User: The target is a helix-turn-helix domain containing protein from Staphylococcus, and the binder is a nanobody. What is the site like?

Target sequence: MIKNLADFTEEERQKAMERYYILEPYFKKLKSVRGVSESAKVPNRKLYNWISRYKNDGLVGLIDKTRKDRNRIKIEESTIKFVQNEYFSNRGISIASIHRKTKQWCNNNTLSEPSYYQVYNIIK

Starting nanobody: EVQLVESGGGVVQPGGSLRLSCAASGFTYSSNSRYWYRQAAGIERELIAAIFGRGNGDYVDSVKGRFTISRDNSENTMYLQMNSLRAEDTGLYYCARFDFVENPSYIREKIIWGQGTLVTVSS

Folding the sequences together gives this model.
């Protein structure tokens, strides 16, 4: 089943972005895999693995999940309900406003703060 | 809302030079990479130069050594310096960026274009 980027931490997403930036010259047909390997100092084998994962799953495929005990942020059900309640109760409210309110609410309730994209995905 | 505005196009003789600019406004979250594409008559837009999120620049073979992409760190403006221009460089030049599509994307799908600036290389 395809996982949503919202299911991952900001740190995990940022690591995926770094891998994407390494691969970007290849994706844009400006360098071969060998050319990227030489310039970025990443072995060919690793680059082919990343390319395959990106082709199958996009940015989510570039996320490294090597530890079971890594702080994996999932969206609490109460946070989902808060977001939905704000959206449906406040006609015309922007996603940015909901995100800001949700971060404050999560902080006040000792819950992990959602990203903007996590809030967007709950509502859309 | 993100907008990209190209400028600096014009008419120039073969062997001449032009400098194109791309100013970004209405900034939102996206890749830090920026791109120049061009479109000659009867041809699809083609990538010609990129400055990637890591700051490195790269070019297609047909412009390598003649074109230089650069960025003004303080003004969110990108440039394409075009030297030794040839008739085959004639076309509409676009700057671009790619936005990520989070869910349910397997591949980045959204490209943001400027309006284009025309470059004509003729005698």
């Amino acid at each position: 089943m395809i996982k949503n980027l919202a299911d991952f931490t900001e740190e995990e997403r940022q690591k995926a972005m770094e891998r994407y930036y390494i691969l970007e010259p290849y994706f844009k047909k400006l360098k071969s895999v060998r050319g990227v390997s030489e310039s970025a100092k990443v072995p060919n084998r690793k680059l082919y693995n990343w390319i395959s994962r990106y082709k199958n799953d996009g940015l989510v495929g570039l996320i490294d999940k090597t530890r079971k005990d890594r702080n994996r942020i999932k969206i609490e059900e109460s946070t989902i309900k808060f977001v939905q309640n704000e959206y449906f109760s406040n006609r015309g409210i922007s996603i940015a406003s909901i995100h800001r309110k949700t971060k404050q609410w999560c902080n006040n309730n000792t819950l992990s703060e959602p990203s903007y994209y996590q809030v967007y995905n709950i509502i859309k | 809302e993100v907008q990209l505005v190209e400028s600096g196009g014009g008419v120039v003789q073969p062997g001449g030079s032009l400098r194109l600019s791309c100013a970004a406004s209405g900034f939102t979250y996206s890749s830090n990479s920026r791109y120049w594409y061009r479109q000659a008559a009867g041809i699809e837009r083609e990538l010609i130069a990129a400055i990637f999120g890591r700051g490195n620049g790269d070019y297609v073979d047909s412009v390598k050594g003649r074109f230089t992409i650069s960025r003004d760190n303080s003004e969110n403006t990108m440039y394409l310096q075009m030297n030794s221009l040839r008739a085959e460089d004639t076309g509409l030049y676009y700057c671009a960026r790619f936005d990520f599509v989070e869910n349910p994307s397997y591949i980045r799908e959204k490209i943001i274009w400027g309006q284009g600036t025309l470059v004509t290389v003729s005698s």

Advisor: The site is mostly helical. Target M17, Y20, Y21 and L59 offer a nonpolar surface, while E24, P25, K28, L30 and K31 mix charges with nonpolar patches. All three of the nanobody's CDR loops and part of its framework meet it. Numbering runs sequentially along each chain, without an antibody scheme. The structures are computed rather than measured, so read every effect on binding as a prediction. Each mutant is built on and compared with the reference, the best design so far.

User: What happens with F52->Y and E102->L together?

Advisor: The pair gives a predicted loss. In the reference, F52 of CDR2 rests against target E24, P25 and L30, while E102 of CDR3 has no lasting contact. The mutant cannot be placed reliably. An added hydroxyl may suit that patch poorly, but neither mutation is isolated.

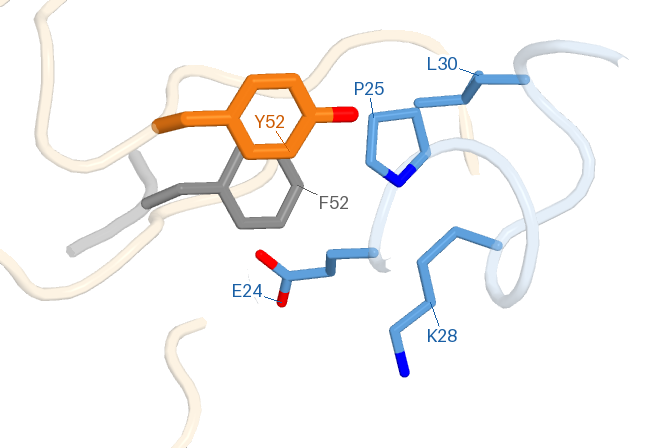
F52->Y beside target E24, P25, K28 and L30, with the old side chain gray, the new one orange and target residues blue. Dashes in these pictures mark polar contacts in a single prediction; the discussion ignores those that don't recur across predictions.

User: What about S31->I?

Advisor: This is a predicted gain, and the mutant becomes the reference. S31 in CDR1 only grazes target Y21 and E24, whereas isoleucine lies against Y20 and Y21. Its larger nonpolar side chain probably covers aromatic surface that serine leaves exposed.

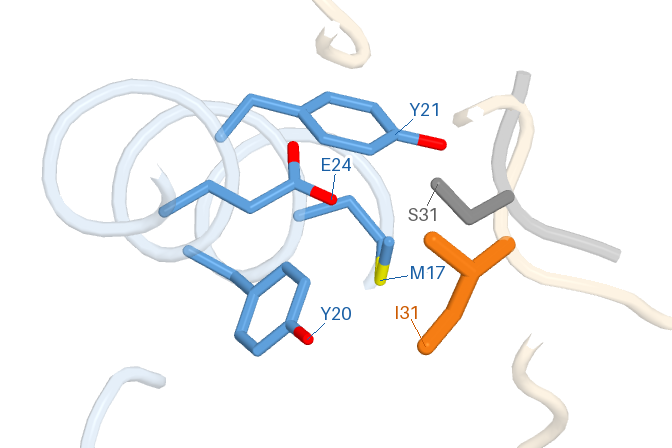
S31->I with target M17, Y20, Y21 and E24.

User: How do F52->L and D58->S fare?

Advisor: They bring a large predicted loss. The reference's F52 covers target E24, P25, K28 and L30, and D58, also in CDR2, touches target L30 and forms a salt bridge with K31. No dependable pose emerges for the mutant. Losing the ring, the charge or both could be responsible.

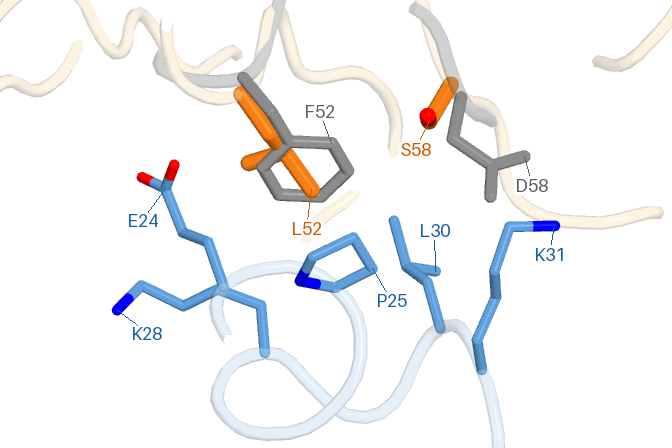
F52->L and D58->S, overlaid on the reference pose, with target E24, P25, K28, L30 and K31.

User: And D58->Y alone?

Advisor: Predicted binding is about unchanged, so the reference stays. Tyrosine keeps the contact with target L30 but gives up the salt bridge to K31, and binder F52 loses touch with target K28. The ring's packing may offset the missing charge pair in this pose.

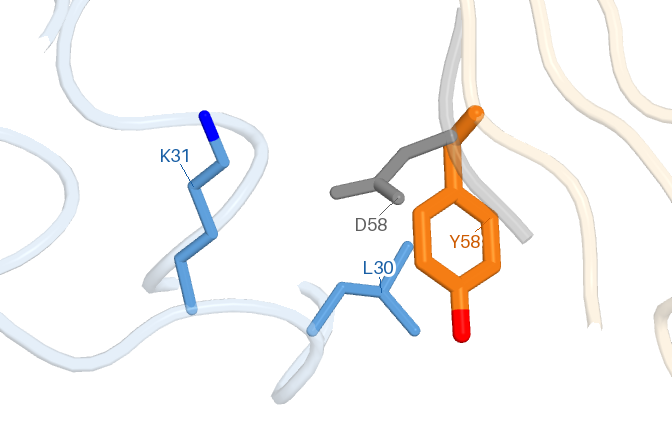
D58->Y with target L30 and K31.

User: What do N103->S and S105->G do?

Advisor: Together they yield a predicted gain, and both are carried forward. These CDR3 positions hardly meet the target: 103 has no stable contact before or after, and 105 goes from brushing target I2 to brushing N4. The pose moves, however. Binder Y29, S33 and Y35 gain packing against target M17, Y21 and E24, respectively. Binder I31 leaves target Y20, and binder N32 and G53 lose backbone hydrogen bonds to target Y21 and E24. Altered loop flexibility may allow this reseating, though neither mutation can be credited alone.

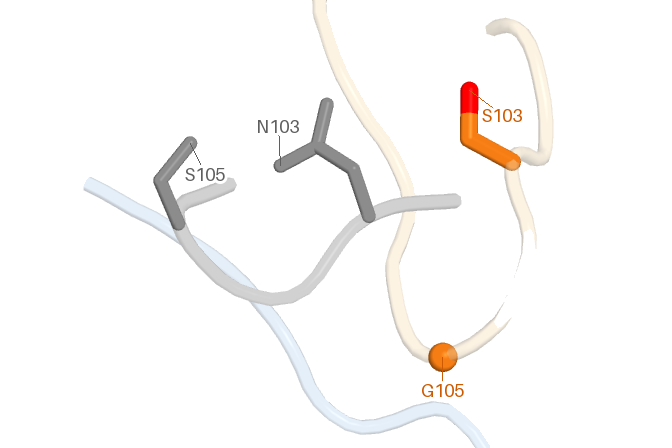
N103->S and S105->G, with the previous binder overlaid on the new pose.

User: How does S33->V turn out?

Advisor: A large loss is predicted. S33 in CDR1 sits against target Y21 and hydrogen bonds to E24, and with valine the nanobody has no convincing placement. Valine lacks the hydroxyl, and its branching may crowd the spot.

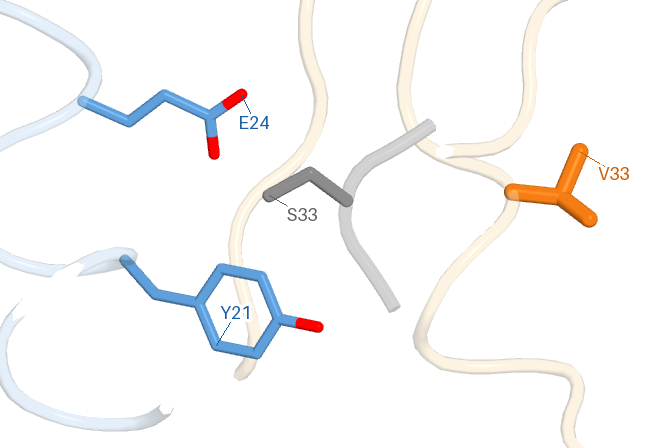
S33->V, overlaid on the reference pose, with target Y21 and E24.

User: What about F52->G?

Advisor: The predicted loss is large. Glycine removes the whole ring that spans target E24, P25, K28 and L30, and the mutant's position becomes uncertain. As a single mutation, it suggests that this packing anchors the interface, although a looser backbone could contribute.

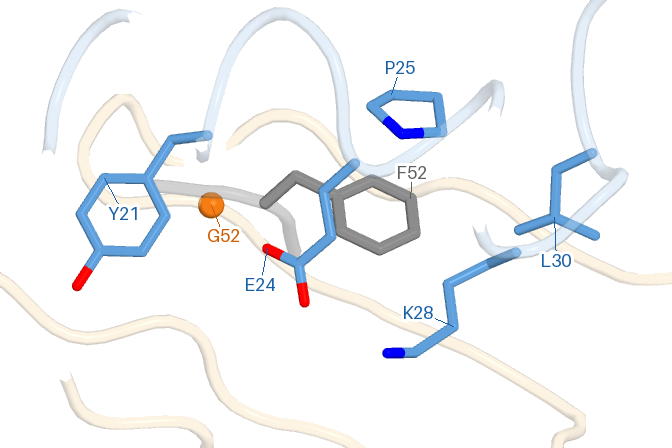
F52->G, overlaid on the reference pose, with target Y21, E24, P25, K28 and L30.

User: What does D58->Y do on the current reference?

Advisor: Here it is a predicted loss. Tyrosine trades the salt bridge to target K31 for packing against L30. The pose also shifts, reversing the contact changes elsewhere that accompany N103->S and S105->G. The salt bridge may help hold the newer pose, which would explain why the same mutation is neutral on the earlier reference.

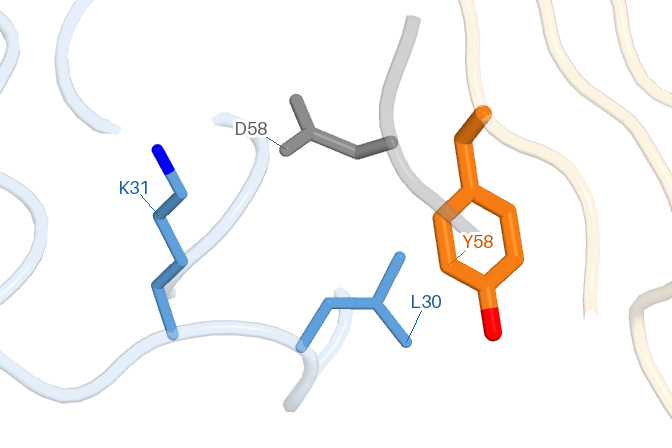
D58->Y beside target L30 and K31.

User: And S33->H?

Advisor: It causes a large predicted loss. Serine's contacts with target Y21 and E24 give way to an unresolved pose. Histidine can form hydrogen bonds, but its ring is probably too bulky to reproduce serine's geometry.

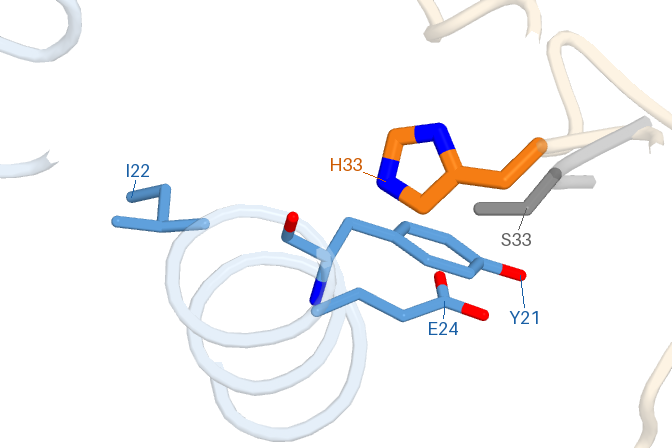
S33->H, overlaid on the reference pose, with target Y21, I22 and E24.

User: How does F52->M compare with the reference?

Advisor: It comes out as a predicted loss. Methionine still reaches target E24, P25 and K28 but misses L30. Binder I31 gains contact with target Y21, and binder R54 forms a salt bridge with target E18, without making up the difference. A flexible nonpolar chain seems to replace the broad ring only in part.

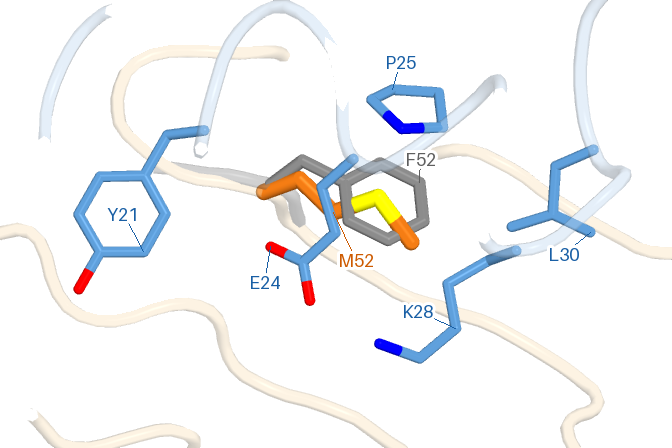
F52->M with target Y21, E24, P25, K28 and L30, the reference overlaid on the mutant's pose.

User: What happens with G105->Y?

Advisor: The prediction is essentially level, and glycine stays. Either residue only skims target N4, so the ring adds little directly. Elsewhere, binder I31 and I107 gain packing against target Y21 and L59, and binder P104 makes a backbone hydrogen bond to target N4. Extra contacts do not necessarily improve a design.

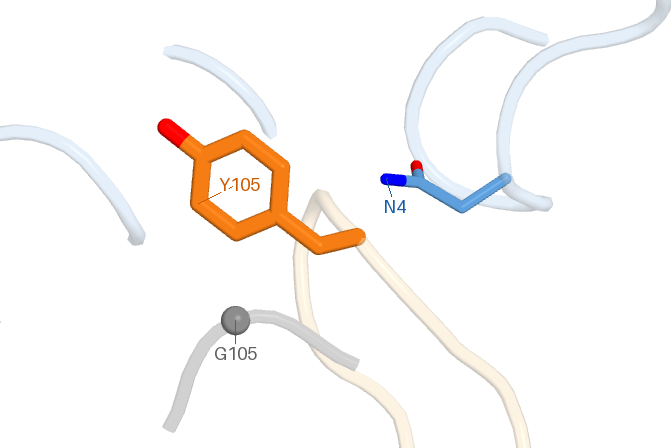
G105->Y with target N4, the reference overlaid on the mutant's pose.

User: What about Y29->S with S33->N?

Advisor: This pair shows a large predicted loss. In the reference's CDR1, Y29 lies against target E10 and M17, and S33 engages target Y21 and E24. The mutant has no trustworthy pose. That fits a need for serine at 33, but removing the Y29 ring may also matter.

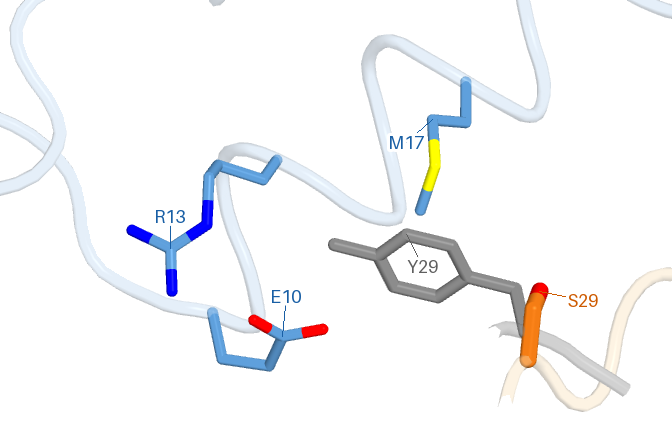
Y29->S, overlaid on the reference pose, with target E10, R13 and M17.

User: How does I107->L fare?

Advisor: No real change is predicted, so isoleucine remains. I107 in CDR3 contacts target L5, and leucine keeps that contact while adding R13. These similarly sized nonpolar residues appear interchangeable here.

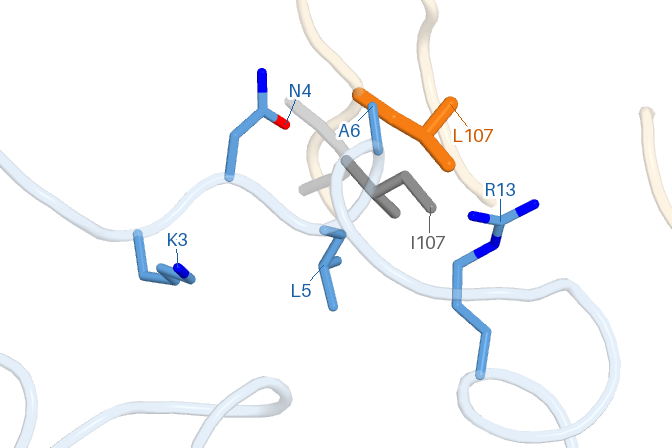
I107->L with target K3, N4, L5, A6 and R13.

User: And E102->V?

Advisor: It is predicted to be neutral and is not kept. Glutamate has no consistent partner in this reference, and valine only brushes target R13. Binder I107 gains target L59 while binder Y29 loses target M17, changes that may cancel out.

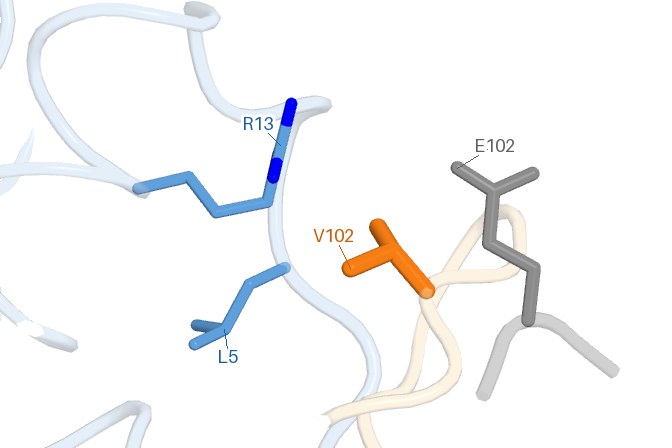
E102->V with target L5 and R13.

User: What does F100->D do?

Advisor: The result is a large predicted loss. F100 in CDR3 nestles against target M17 and L59, whereas the aspartate mutant cannot be positioned with confidence. A short, charged side chain probably both forfeits that packing and is costly to bury against nonpolar residues.

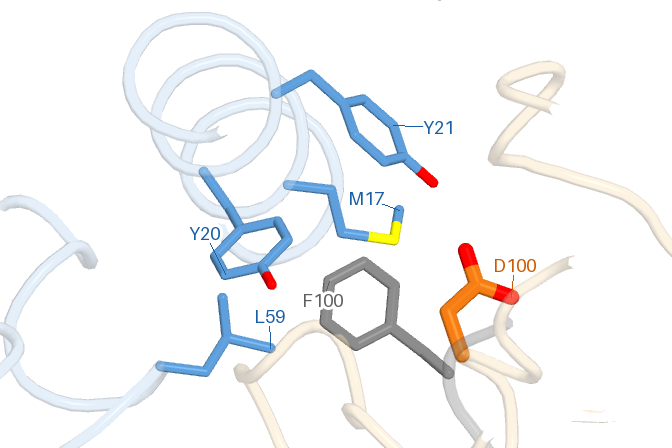
F100->D, overlaid on the reference pose, with target M17, Y20, Y21 and L59.

User: What about F98->L?

Advisor: A predicted gain makes this mutant the reference. Both residues at this CDR3 position lean on target Y20 and Y21, but the pose adjusts. In the nanobody, framework Y37 gains a hydrogen bond to target K28, F100 reaches target Y21, and E102 forms a salt bridge with target R13, while S33 stops packing against target Y21. The smaller leucine may let the surrounding residues settle more favorably.

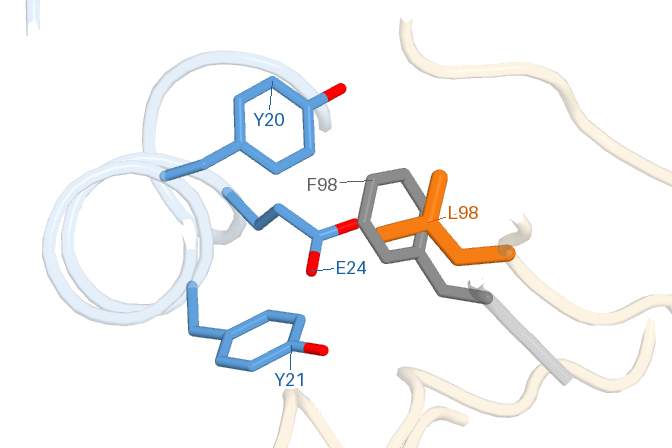
F98->L with target Y20, Y21 and E24.

User: How do F52->K and F100->M turn out?

Advisor: They produce a large predicted loss. The reference sets F52 on target E24, P25, K28 and L30, and F100 on target M17, Y21 and L59. With both rings gone, no clear pose remains. Lysine may also be repelled by target K28, but the two mutations' effects cannot be separated.

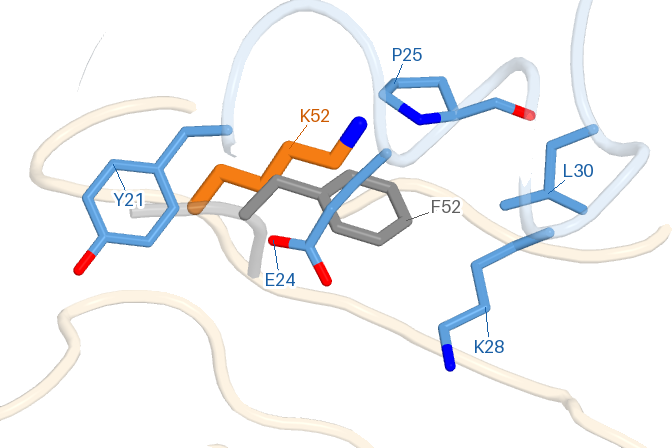
F52->K, overlaid on the reference pose, with target Y21, E24, P25, K28 and L30.

User: And I107->W?

Advisor: Predicted binding stays about the same, and the reference stands. Isoleucine now contacts target F8, R13 and L59. In a shifted pose, tryptophan leaves F8 and spreads over target L5, R13, A16, M17, L59, V60 and I63. The contacts do not explain why this wider coverage brings no benefit.

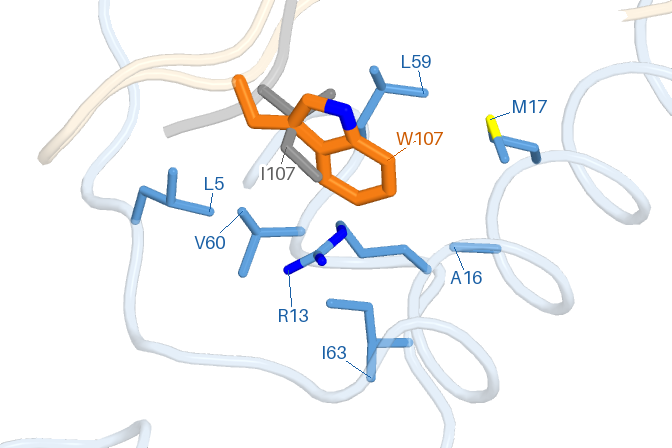
I107->W with target L5, R13, A16, M17, L59, V60 and I63, the reference overlaid on the mutant's pose.

User: Which design is best overall, and what does this target want?

Advisor: The best carries S31->I, F98->L, N103->S and S105->G. It shows a large predicted gain over the start, with moderate confidence in its modeled interface.

Final nanobody: EVQLVESGGGVVQPGGSLRLSCAASGFTYSINSRYWYRQAAGIERELIAAIFGRGNGDYVDSVKGRFTISRDNSENTMYLQMNSLRAEDTGLYYCARLDFVESPGYIREKIIWGQGTLVTVSS

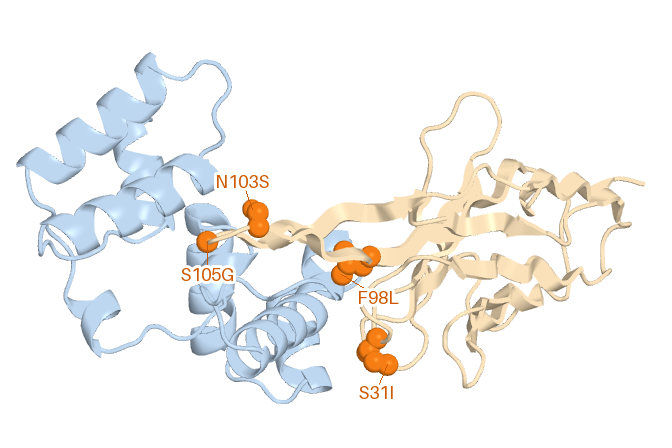
The whole final complex, with the target pale blue, the binder pale orange and side chains that differ from the start as orange spheres.

The predictions favor two phenylalanine anchors on the binder: F52 across target E24, P25, K28 and L30, and F100 against target M17, Y21 and L59. Between them, they favor a small hydroxyl side chain at 33, where serine joins binder Y35 in hydrogen bonding to target E24. Near target Y20 and Y21, aliphatic residues are preferred at binder 31 and 98, although I31's final contact is a backbone hydrogen bond to Y21.

Around this core, binder D58 and E102 pair with target K31 and R13, with the value of D58 depending on the background. Binder S103 and G105 are favored as a pair, apparently through the pose, and position 107 accepts several nonpolar side chains.

The predictions argue against replacing F52, putting a negative charge at 100, enlarging S33, or giving up D58 once S103 and G105 are present. Extra bulk at binder 105 or 107 is tolerated but brings no predicted gain.